The target is serine acetyltransferase from Bifidobacterium longum.

Target sequence: MNISELKPRMISKSLLPLTAKLSLRNGGVFDPIFKLKTLLRRCEYHRNNKSNIYHFLMFVILRYRFRRLQRKMCSEIGFNVFGKGLIIWHGQRIITNGEARVGDYCSISSGVVIGHGNGGAPHIGNNVEMTINSTIIGDVSIADNVRIGANALVVKDIIEPNTTWGGVPAKKISDHGTVENPVVA

Starting minibinder: SAADRALAAKLLEPKNMKKLKDILKELAEVIHEKMGDDYDTAFNNDYEDFTEVIKEGDDVPEVFRILIDAFKNSGSEKFEAVGDKLEKLVKEAQ

The two are predicted to dock like this:
Amino acid sequence: MNISELKPRMISKSLLPLTAKLSLRNGGVFDPIFKLKTLLRRCEYHRNNKSNIYHFLMFVILRYRFRRLQRKMCSEIGFNVFGKGLIIWHGQRIITNGEARVGDYCSISSGVVIGHGNGGAPHIGNNVEMTINSTIIGDVSIADNVRIGANALVVKDIIEPNTTWGGVPAKKISDHGTVENPVVA
Amino acid sequence: SAADRALAAKLLEPKNMKKLKDILKELAEVIHEKMGDDYDTAFNNDYEDFTEVIKEGDDVPEVFRILIDAFKNSGSEKFEAVGDKLEKLVKEAQ
Repeated sequence: MNISELKPRMISKSLLPLTAKLSLRNGGVFDPIFKLKTLLRRCEYHRNNKSNIYHFLMFVILRYRFRRLQRKMCSEIGFNVFGKGLIIWHGQRIITNGEARVGDYCSISSGVVIGHGNGGAPHIGNNVEMTINSTIIGDVSIADNVRIGANALVVKDIIEPNTTWGGVPAKKISDHGTVENPVVA
Repeated sequence: SAADRALAAKLLEPKNMKKLKDILKELAEVIHEKMGDDYDTAFNNDYEDFTEVIKEGDDVPEVFRILIDAFKNSGSEKFEAVGDKLEKLVKEAQ
């Protein structure tokens, strides 16, 4: 997701006091998750254009702000890992390897680990739900519309889309996939 | 580090913040001239990001060193002038 996905024209300077009230109650512009996602996408936008001096300057500044927020949340979220439409339910203790690639419309929660191991980092499809404390390690591929259960450890390919996996190590639990954000039914 | 936080504290003093704000205003003018209105508007909305870095305290010397180097190596006399002023401010605050 780039900065345009946040619809900046919908959050003007003249609307800032109203959005401040909304963020205190409903996760608006001052919500920690909104701030986290906004900084992540602004960093990526500028990083991907850093041959331009303005973008380089902004990337340097925003990266430090993002890393400080990451330290406060005990998270290490990499750039260009997640496709568009990322949902973060809880931002604490998330760790992603920068070589991991995750598709569009995925969701993550606190304690999710997407880590390098044994020859590579994970390649995760679209609309994958990674629930609290789930862990995906190594050069594995995960099909679209997969739900990974709480505390599950995924260390092998999940080839079959529209399935739910759980346990340590993860095994198939059902032939029903992602439920909390069924973007692709 | 203690040295990084000492620089940050010095830069936050009203005299140095005024100098920094004047430098950032000049930067906004150079961005407008060189890159057009869309970038000038974006930079004016991003002013707070610069002051937040200073308030954080850590890595302030490294952040400013990277920015100063970028300005001085830009190939533009106007960006280079901004870099020179920023470098002077940092040296005076150390």

Every structure and outcome here is a model's prediction, and none has been checked by experiment.

## Variant 1: D49E+E52D

Does D49E+E52D favour or disfavour binding? It is predicted to disfavour it, so the starting design remains the incumbent, the best so far and the base for the next variant.

On the binder's third helix, D49 forms salt bridges with target R42 and R65, while E52 rests against R65. Both swaps keep the charge but alter the reach, and the variant cannot be placed reliably on the target. Side-chain length may matter, though neither swap can be blamed alone.

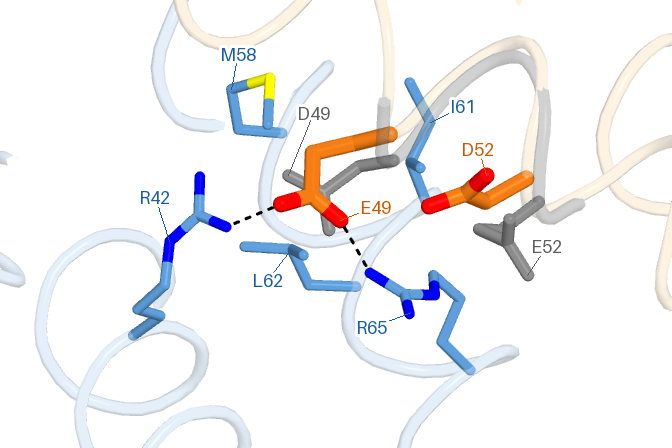
D49E+E52D, with old side chains in gray, new ones in orange, and target residues including R42, L62 and R65 in blue. Dashes in these pictures mark polar contacts in a single prediction; only those that persist from model to model count as bonds in the text.

## Variant 2: D46L

Is the D46L version a better binder than the incumbent? Yes, it is predicted to be far better, and it becomes the new incumbent.

Binder D46, in helix 3, pairs with target R42, hydrogen-bonds to Y54 and lies against M58. Leucine gives up the polar bonds and only grazes M58. The binder shifts, its Y39 leaving target Y54 and H55 and its E56 gaining a salt bridge to target K72. Plausibly, holding a charge beside this greasy patch costs more than the polar bonds repay.

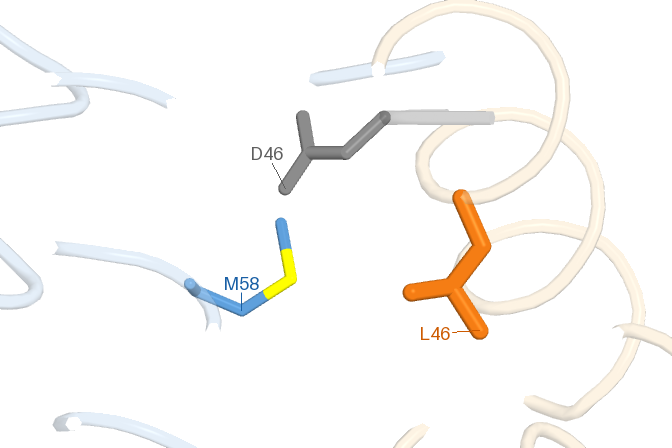
D46L beside target M58, with the old binder laid onto the new pose.

## Variant 3: D37I

Tighter or looser binding after D37I? Neither, really, in the model, and the incumbent stays.

This binder loop residue trades a hydrogen bond to target Y54 for nonpolar contact with it, while binder M35 moves from target Y54 to I53. The exchange appears roughly even.

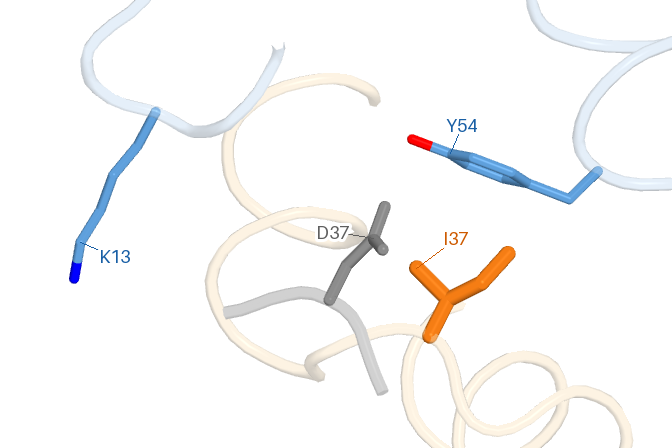
D37I with target K13 and Y54.

## Variant 4: L46K+E52D

With L46K+E52D, would the binder hold the target more firmly? No, the predicted hold is far weaker, and both swaps are dropped.

Binder L46 sits near target M58, and binder E52 against target R65, but the variant has no dependable modelled position. Returning a charge to position 46 is a plausible cause, although the shorter acid at 52 could also contribute.

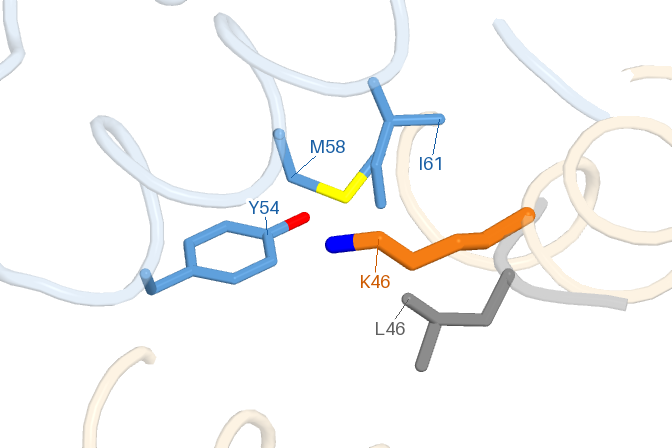
L46K near target Y54, M58 and I61, with the variant laid onto the earlier design's pose.

## Variant 5: V53I

Would V53I bind more weakly than the incumbent, or more strongly? Much more weakly, the model suggests, so valine stays.

In helix 3, binder V53 touches target Y64 and R65. Isoleucine keeps Y64 but meets I61 in place of R65. The contacts do not explain so large a penalty; perhaps there is little room for the extra carbon.

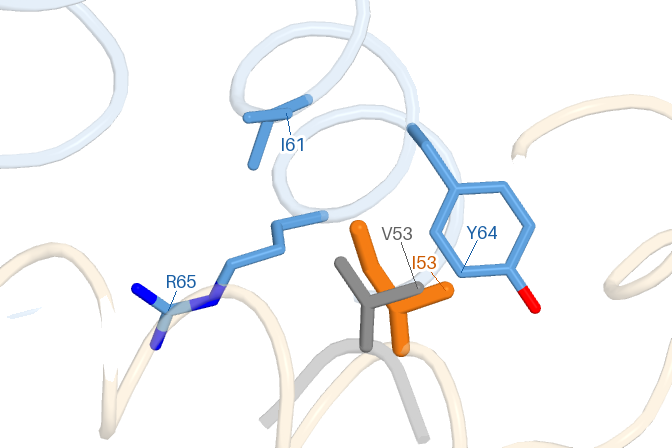
V53I among target I61, Y64 and R65.

## Variant 6: I31W

Does I31W help or hinder binding? It is predicted to hinder it greatly, and is not kept.

Binder I31, in helix 2, leans on target Y54. Tryptophan also reaches L57 and M58, but binder M35 loses target N52 and binder V53 loses target R65. The bulky ring may win its new contacts by disturbing the fit elsewhere.

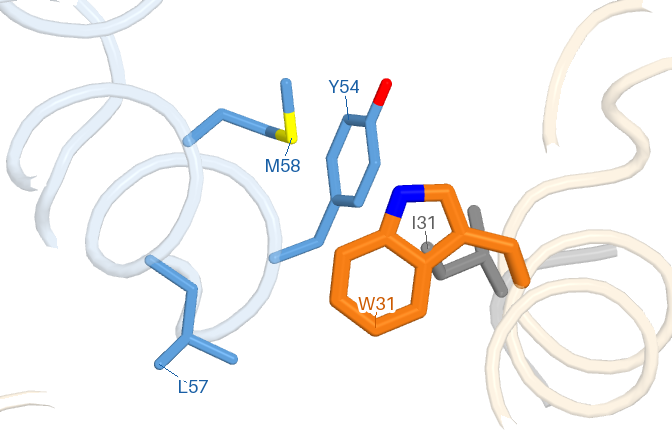
I31W with target Y54, L57 and M58.

## Variant 7: E56D

Does E56D make a better binder? No, the model makes it a far poorer one, and the incumbent stands.

From helix 3, binder E56 forms salt bridges with target R68 and K72 and touches Y64. Aspartate retains only R68, and the binder shifts. Since the charge is unchanged, the shorter reach is the likely problem.

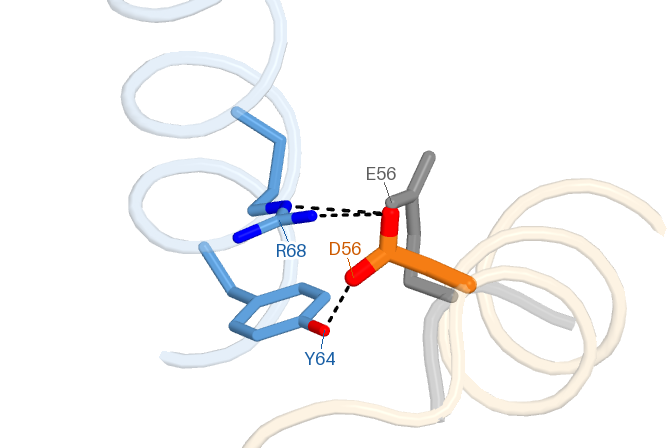
E56D near target Y64 and R68, with the old binder laid onto the new pose.

## Variant 8: E56D+L67I

Is binding tighter or looser after E56D+L67I? Much looser, by prediction, so neither swap is carried forward.

Binder D56 again misses target K72 and Y64. In helix 4, isoleucine at 67 keeps leucine's contacts with target L57 and I61 but loses V60. E56D is very costly alone, so we can only say that L67I does not rescue it.

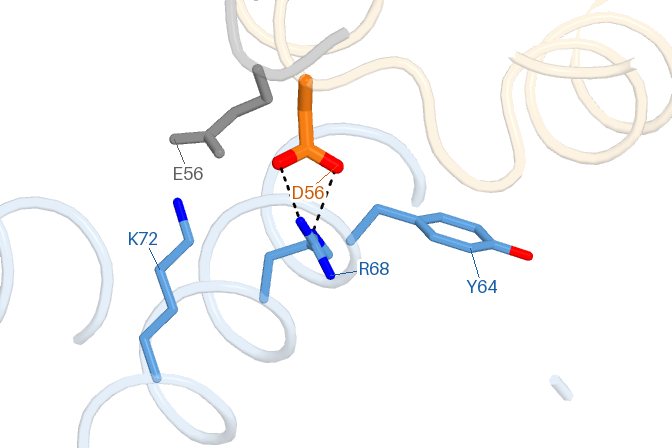
E56D with target Y64, R68 and K72.

## Variant 9: F50L+D58E

Would F50L+D58E give the binder a firmer hold? Yes, the computed hold is firmer, and both swaps join D46L in the incumbent.

Leucine at 50, in helix 3, meets target I61 just as phenylalanine does. In the following loop, binder D58 has a backbone hydrogen bond to target Y64 and a salt bridge to R68, whereas E58 bridges to both R68 and R71. The binder also resettles, bringing its L27 against target L57. The gain could come from the longer acid, the smaller hydrophobic side chain or both.

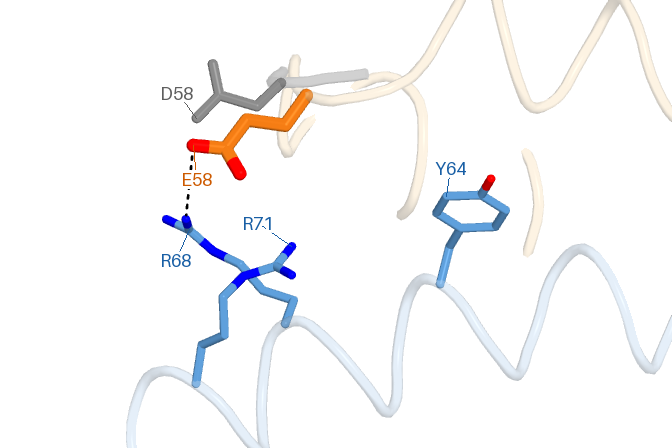
D58E with target Y64, R68 and R71.

## Variant 10: L46A

Would L46A weaken binding or strengthen it? It is expected to weaken it sharply, so leucine stays.

In the incumbent, binder L46 now nestles against target Y54 and M58. Alanine only brushes M58 and I61, and binder D37 loses its contacts with target N52 and Y54. Being uncharged is apparently not enough here: the side chain also has to fill the space.

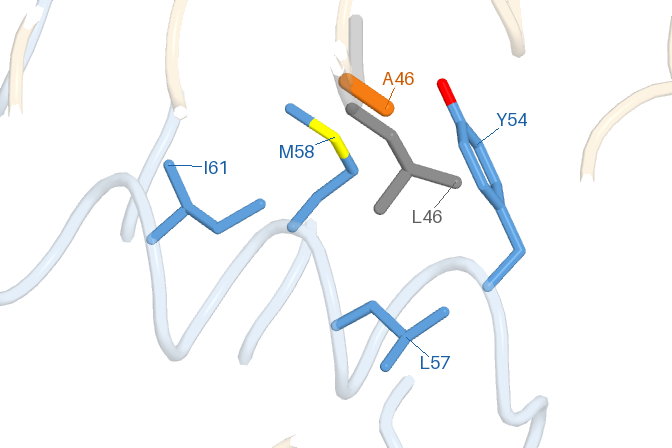
L46A among target Y54, L57, M58 and I61.

## Variant 11: M35Q+D59G

Is M35Q+D59G favourable or unfavourable for binding? Neither, according to the model, and the incumbent is unchanged.

In helix 2, glutamine replaces methionine's packing against target N52 and I53 with hydrogen bonds to N52 and the I53 backbone. Glycine at loop position 59 loses aspartate's salt bridge to target R71 and most of its contact with Y64. Binder E58 loses its bridges too, but new contacts from binder V53, E56 and E58 to target Y64 may compensate.

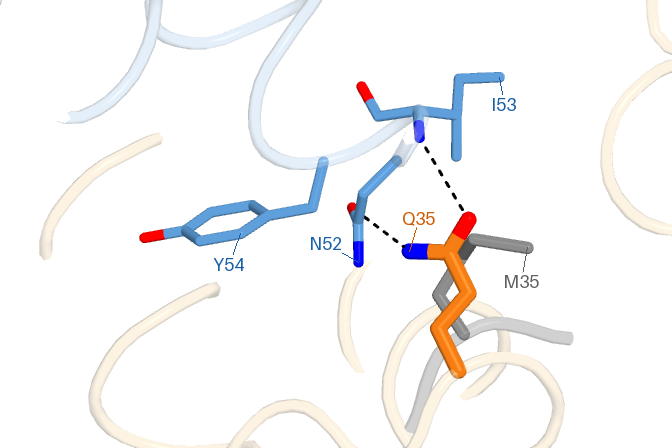
M35Q beside target N52, I53 and Y54.

## Variant 12: E62D

Is the E62D version better than the incumbent? No, their predicted binding is on par, and the swap is set aside.

Either acid at this helix 4 position only skims target Y64, so shortening it probably leaves little to lose.

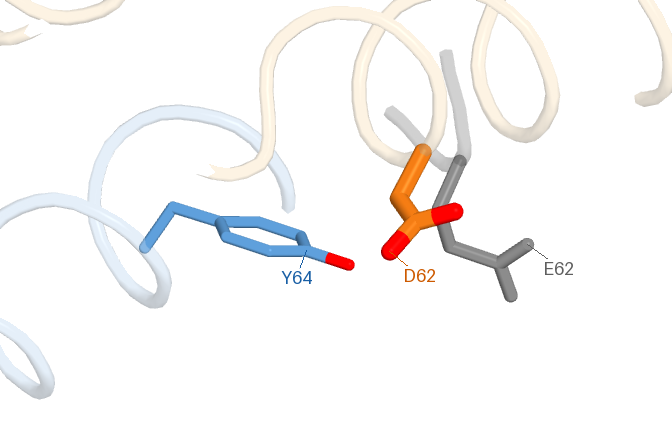
E62D near target Y64.

## Variant 13: L50K+E52D

Does L50K+E52D tighten or loosen binding? It loosens predicted binding greatly, and the incumbent stays.

Binder L50 and E52 rest on target I61 and R65 respectively, and with both swapped the model finds no convincing arrangement. Lysine would be a poor partner for nonpolar I61. Still, every variant carrying E52D has this placement problem, and that swap is never tried alone.

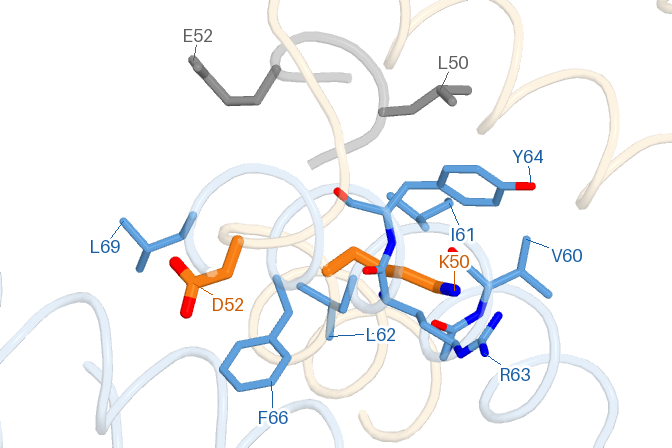
L50K+E52D near target V60, I61, L62 and Y64, with the variant laid onto the earlier design's pose.

## Variant 14: D49E+E62D

Would the binder grip more firmly with D49E+E62D? No, less firmly in the model, so the pair is dropped.

Binder E49 keeps the salt bridges to target R42 and R65 but loses aspartate's contact with M58, while binder D62 settles against target Y64. Because E62D alone is neutral, D49E is the likelier culprit, perhaps because the longer acid fits less neatly.

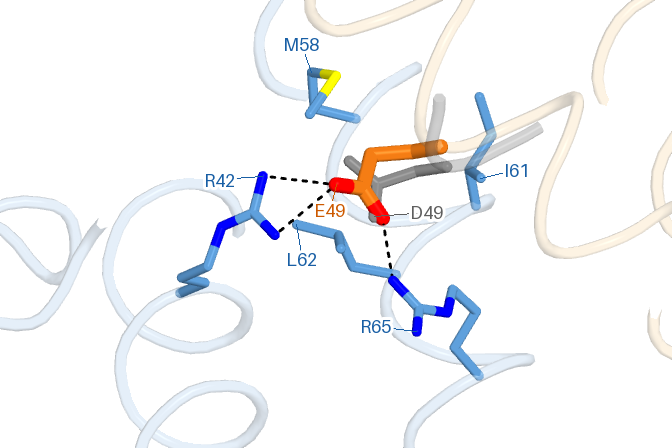
D49E with target R42, M58, I61, L62 and R65.

## Variant 15: A42T+L46Y

Would A42T+L46Y be a weaker binder or a stronger one? Far weaker, by prediction, and neither swap is kept.

In helix 3, threonine at 42 touches target Y54 as alanine does. Tyrosine at 46 keeps leucine's partners, adds target L57 and I61, and hydrogen-bonds to the Y54 backbone. Meanwhile binder L27, L67 and A70 lose target L57, V60 and F56 respectively. The ring may wedge the surfaces apart, though A42T could share the blame.

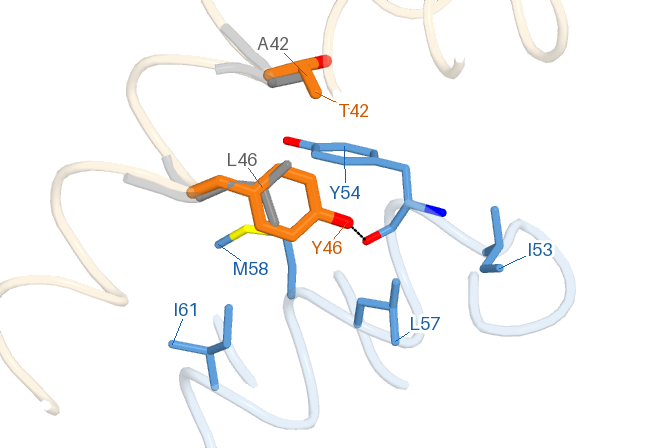
A42T+L46Y among target I53, Y54, L57, M58 and I61.

## Variant 16: D37L

Does D37L favour binding or work against it? It is predicted to do neither, so aspartate stays.

Leucine in this binder loop gives up the hydrogen bond to target N52 but still lies against Y54. As with D37I, a polar bond from this position seems dispensable.

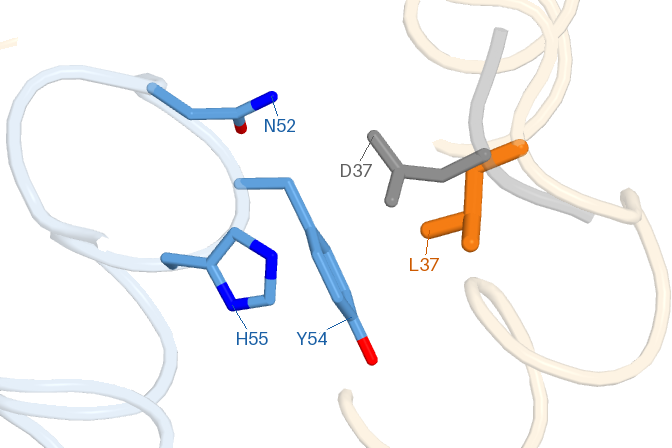
D37L beside target N52, Y54 and H55.

## Variant 17: A70M

Is A70M an improvement on the incumbent? No, the two are modelled as binding about equally, and alanine remains.

From helix 4, methionine keeps alanine's contact with target F56 and adds L57, but binder L67 loses target L57 and I61. The packing seems to be redistributed with no net benefit.

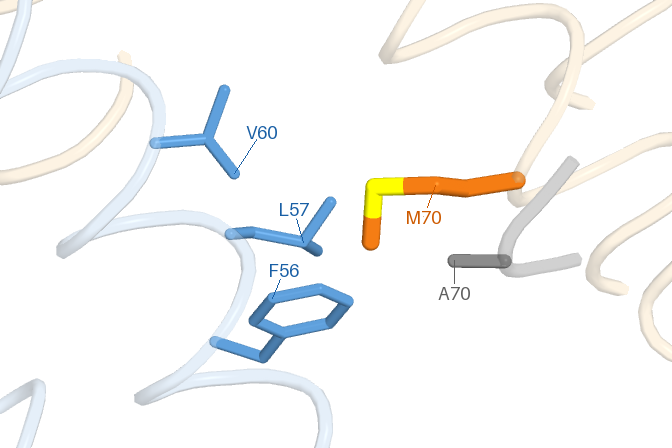
A70M with target F56, L57 and V60.

## Variant 18: E62I

Tighter or looser with E62I? Neither, the model says, and the incumbent holds.

Binder E62 makes only glancing contact with target Y64, and isoleucine finds no lasting partner. That fits a position on the fringe of the interface.

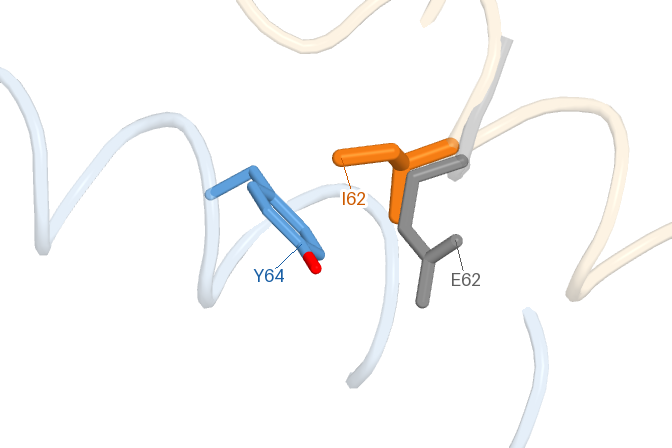
E62I near target Y64.

## What this target wants

The best design overall carries D46L+F50L+D58E and is predicted to bind far better than the start.

Final sequence: SAADRALAAKLLEPKNMKKLKDILKELAEVIHEKMGDDYDTAFNNLYEDLTEVIKEGEDVPEVFRILIDAFKNSGSEKFEAVGDKLEKLVKEAQ

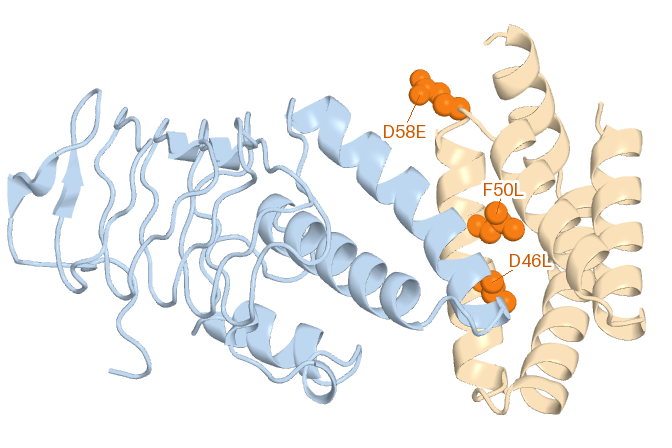
The final complex, with the target in pale blue, the binder in pale orange and side chains that differ from the start as orange spheres.

The predictions favour a closely fitted nonpolar surface over the target's helical face, from I53 to Y64. Binder position 46 is the clearest case: leucine against target Y54 and M58 does far better than aspartate or alanine, and variants containing lysine or tyrosine there fare badly. Binder L50 covers target I61, while binder I66, L67, A70 and F71 together cover target I53, F56, L57 and V60. Extra bulk is risky even when it adds contacts, so isoleucine is preferred to tryptophan at binder 31, and valine to isoleucine at 53.

Around that surface, the predictions favour acids of the appropriate length. The short binder D49 appears to suit target R42 and R65, while the longer E56 is strongly preferred beside target R68. Binder E58 reaches target R68 and R71, though its benefit cannot be separated from that of L50, and keeping binder E52 is the cautious choice.

Binder positions 37, 62 and 70 tolerate the swaps tried, as do 35 and 59 when changed together. The things to avoid are charge against the hydrophobic patch, too little or too much bulk at its centre, and a shorter acid at binder position 56.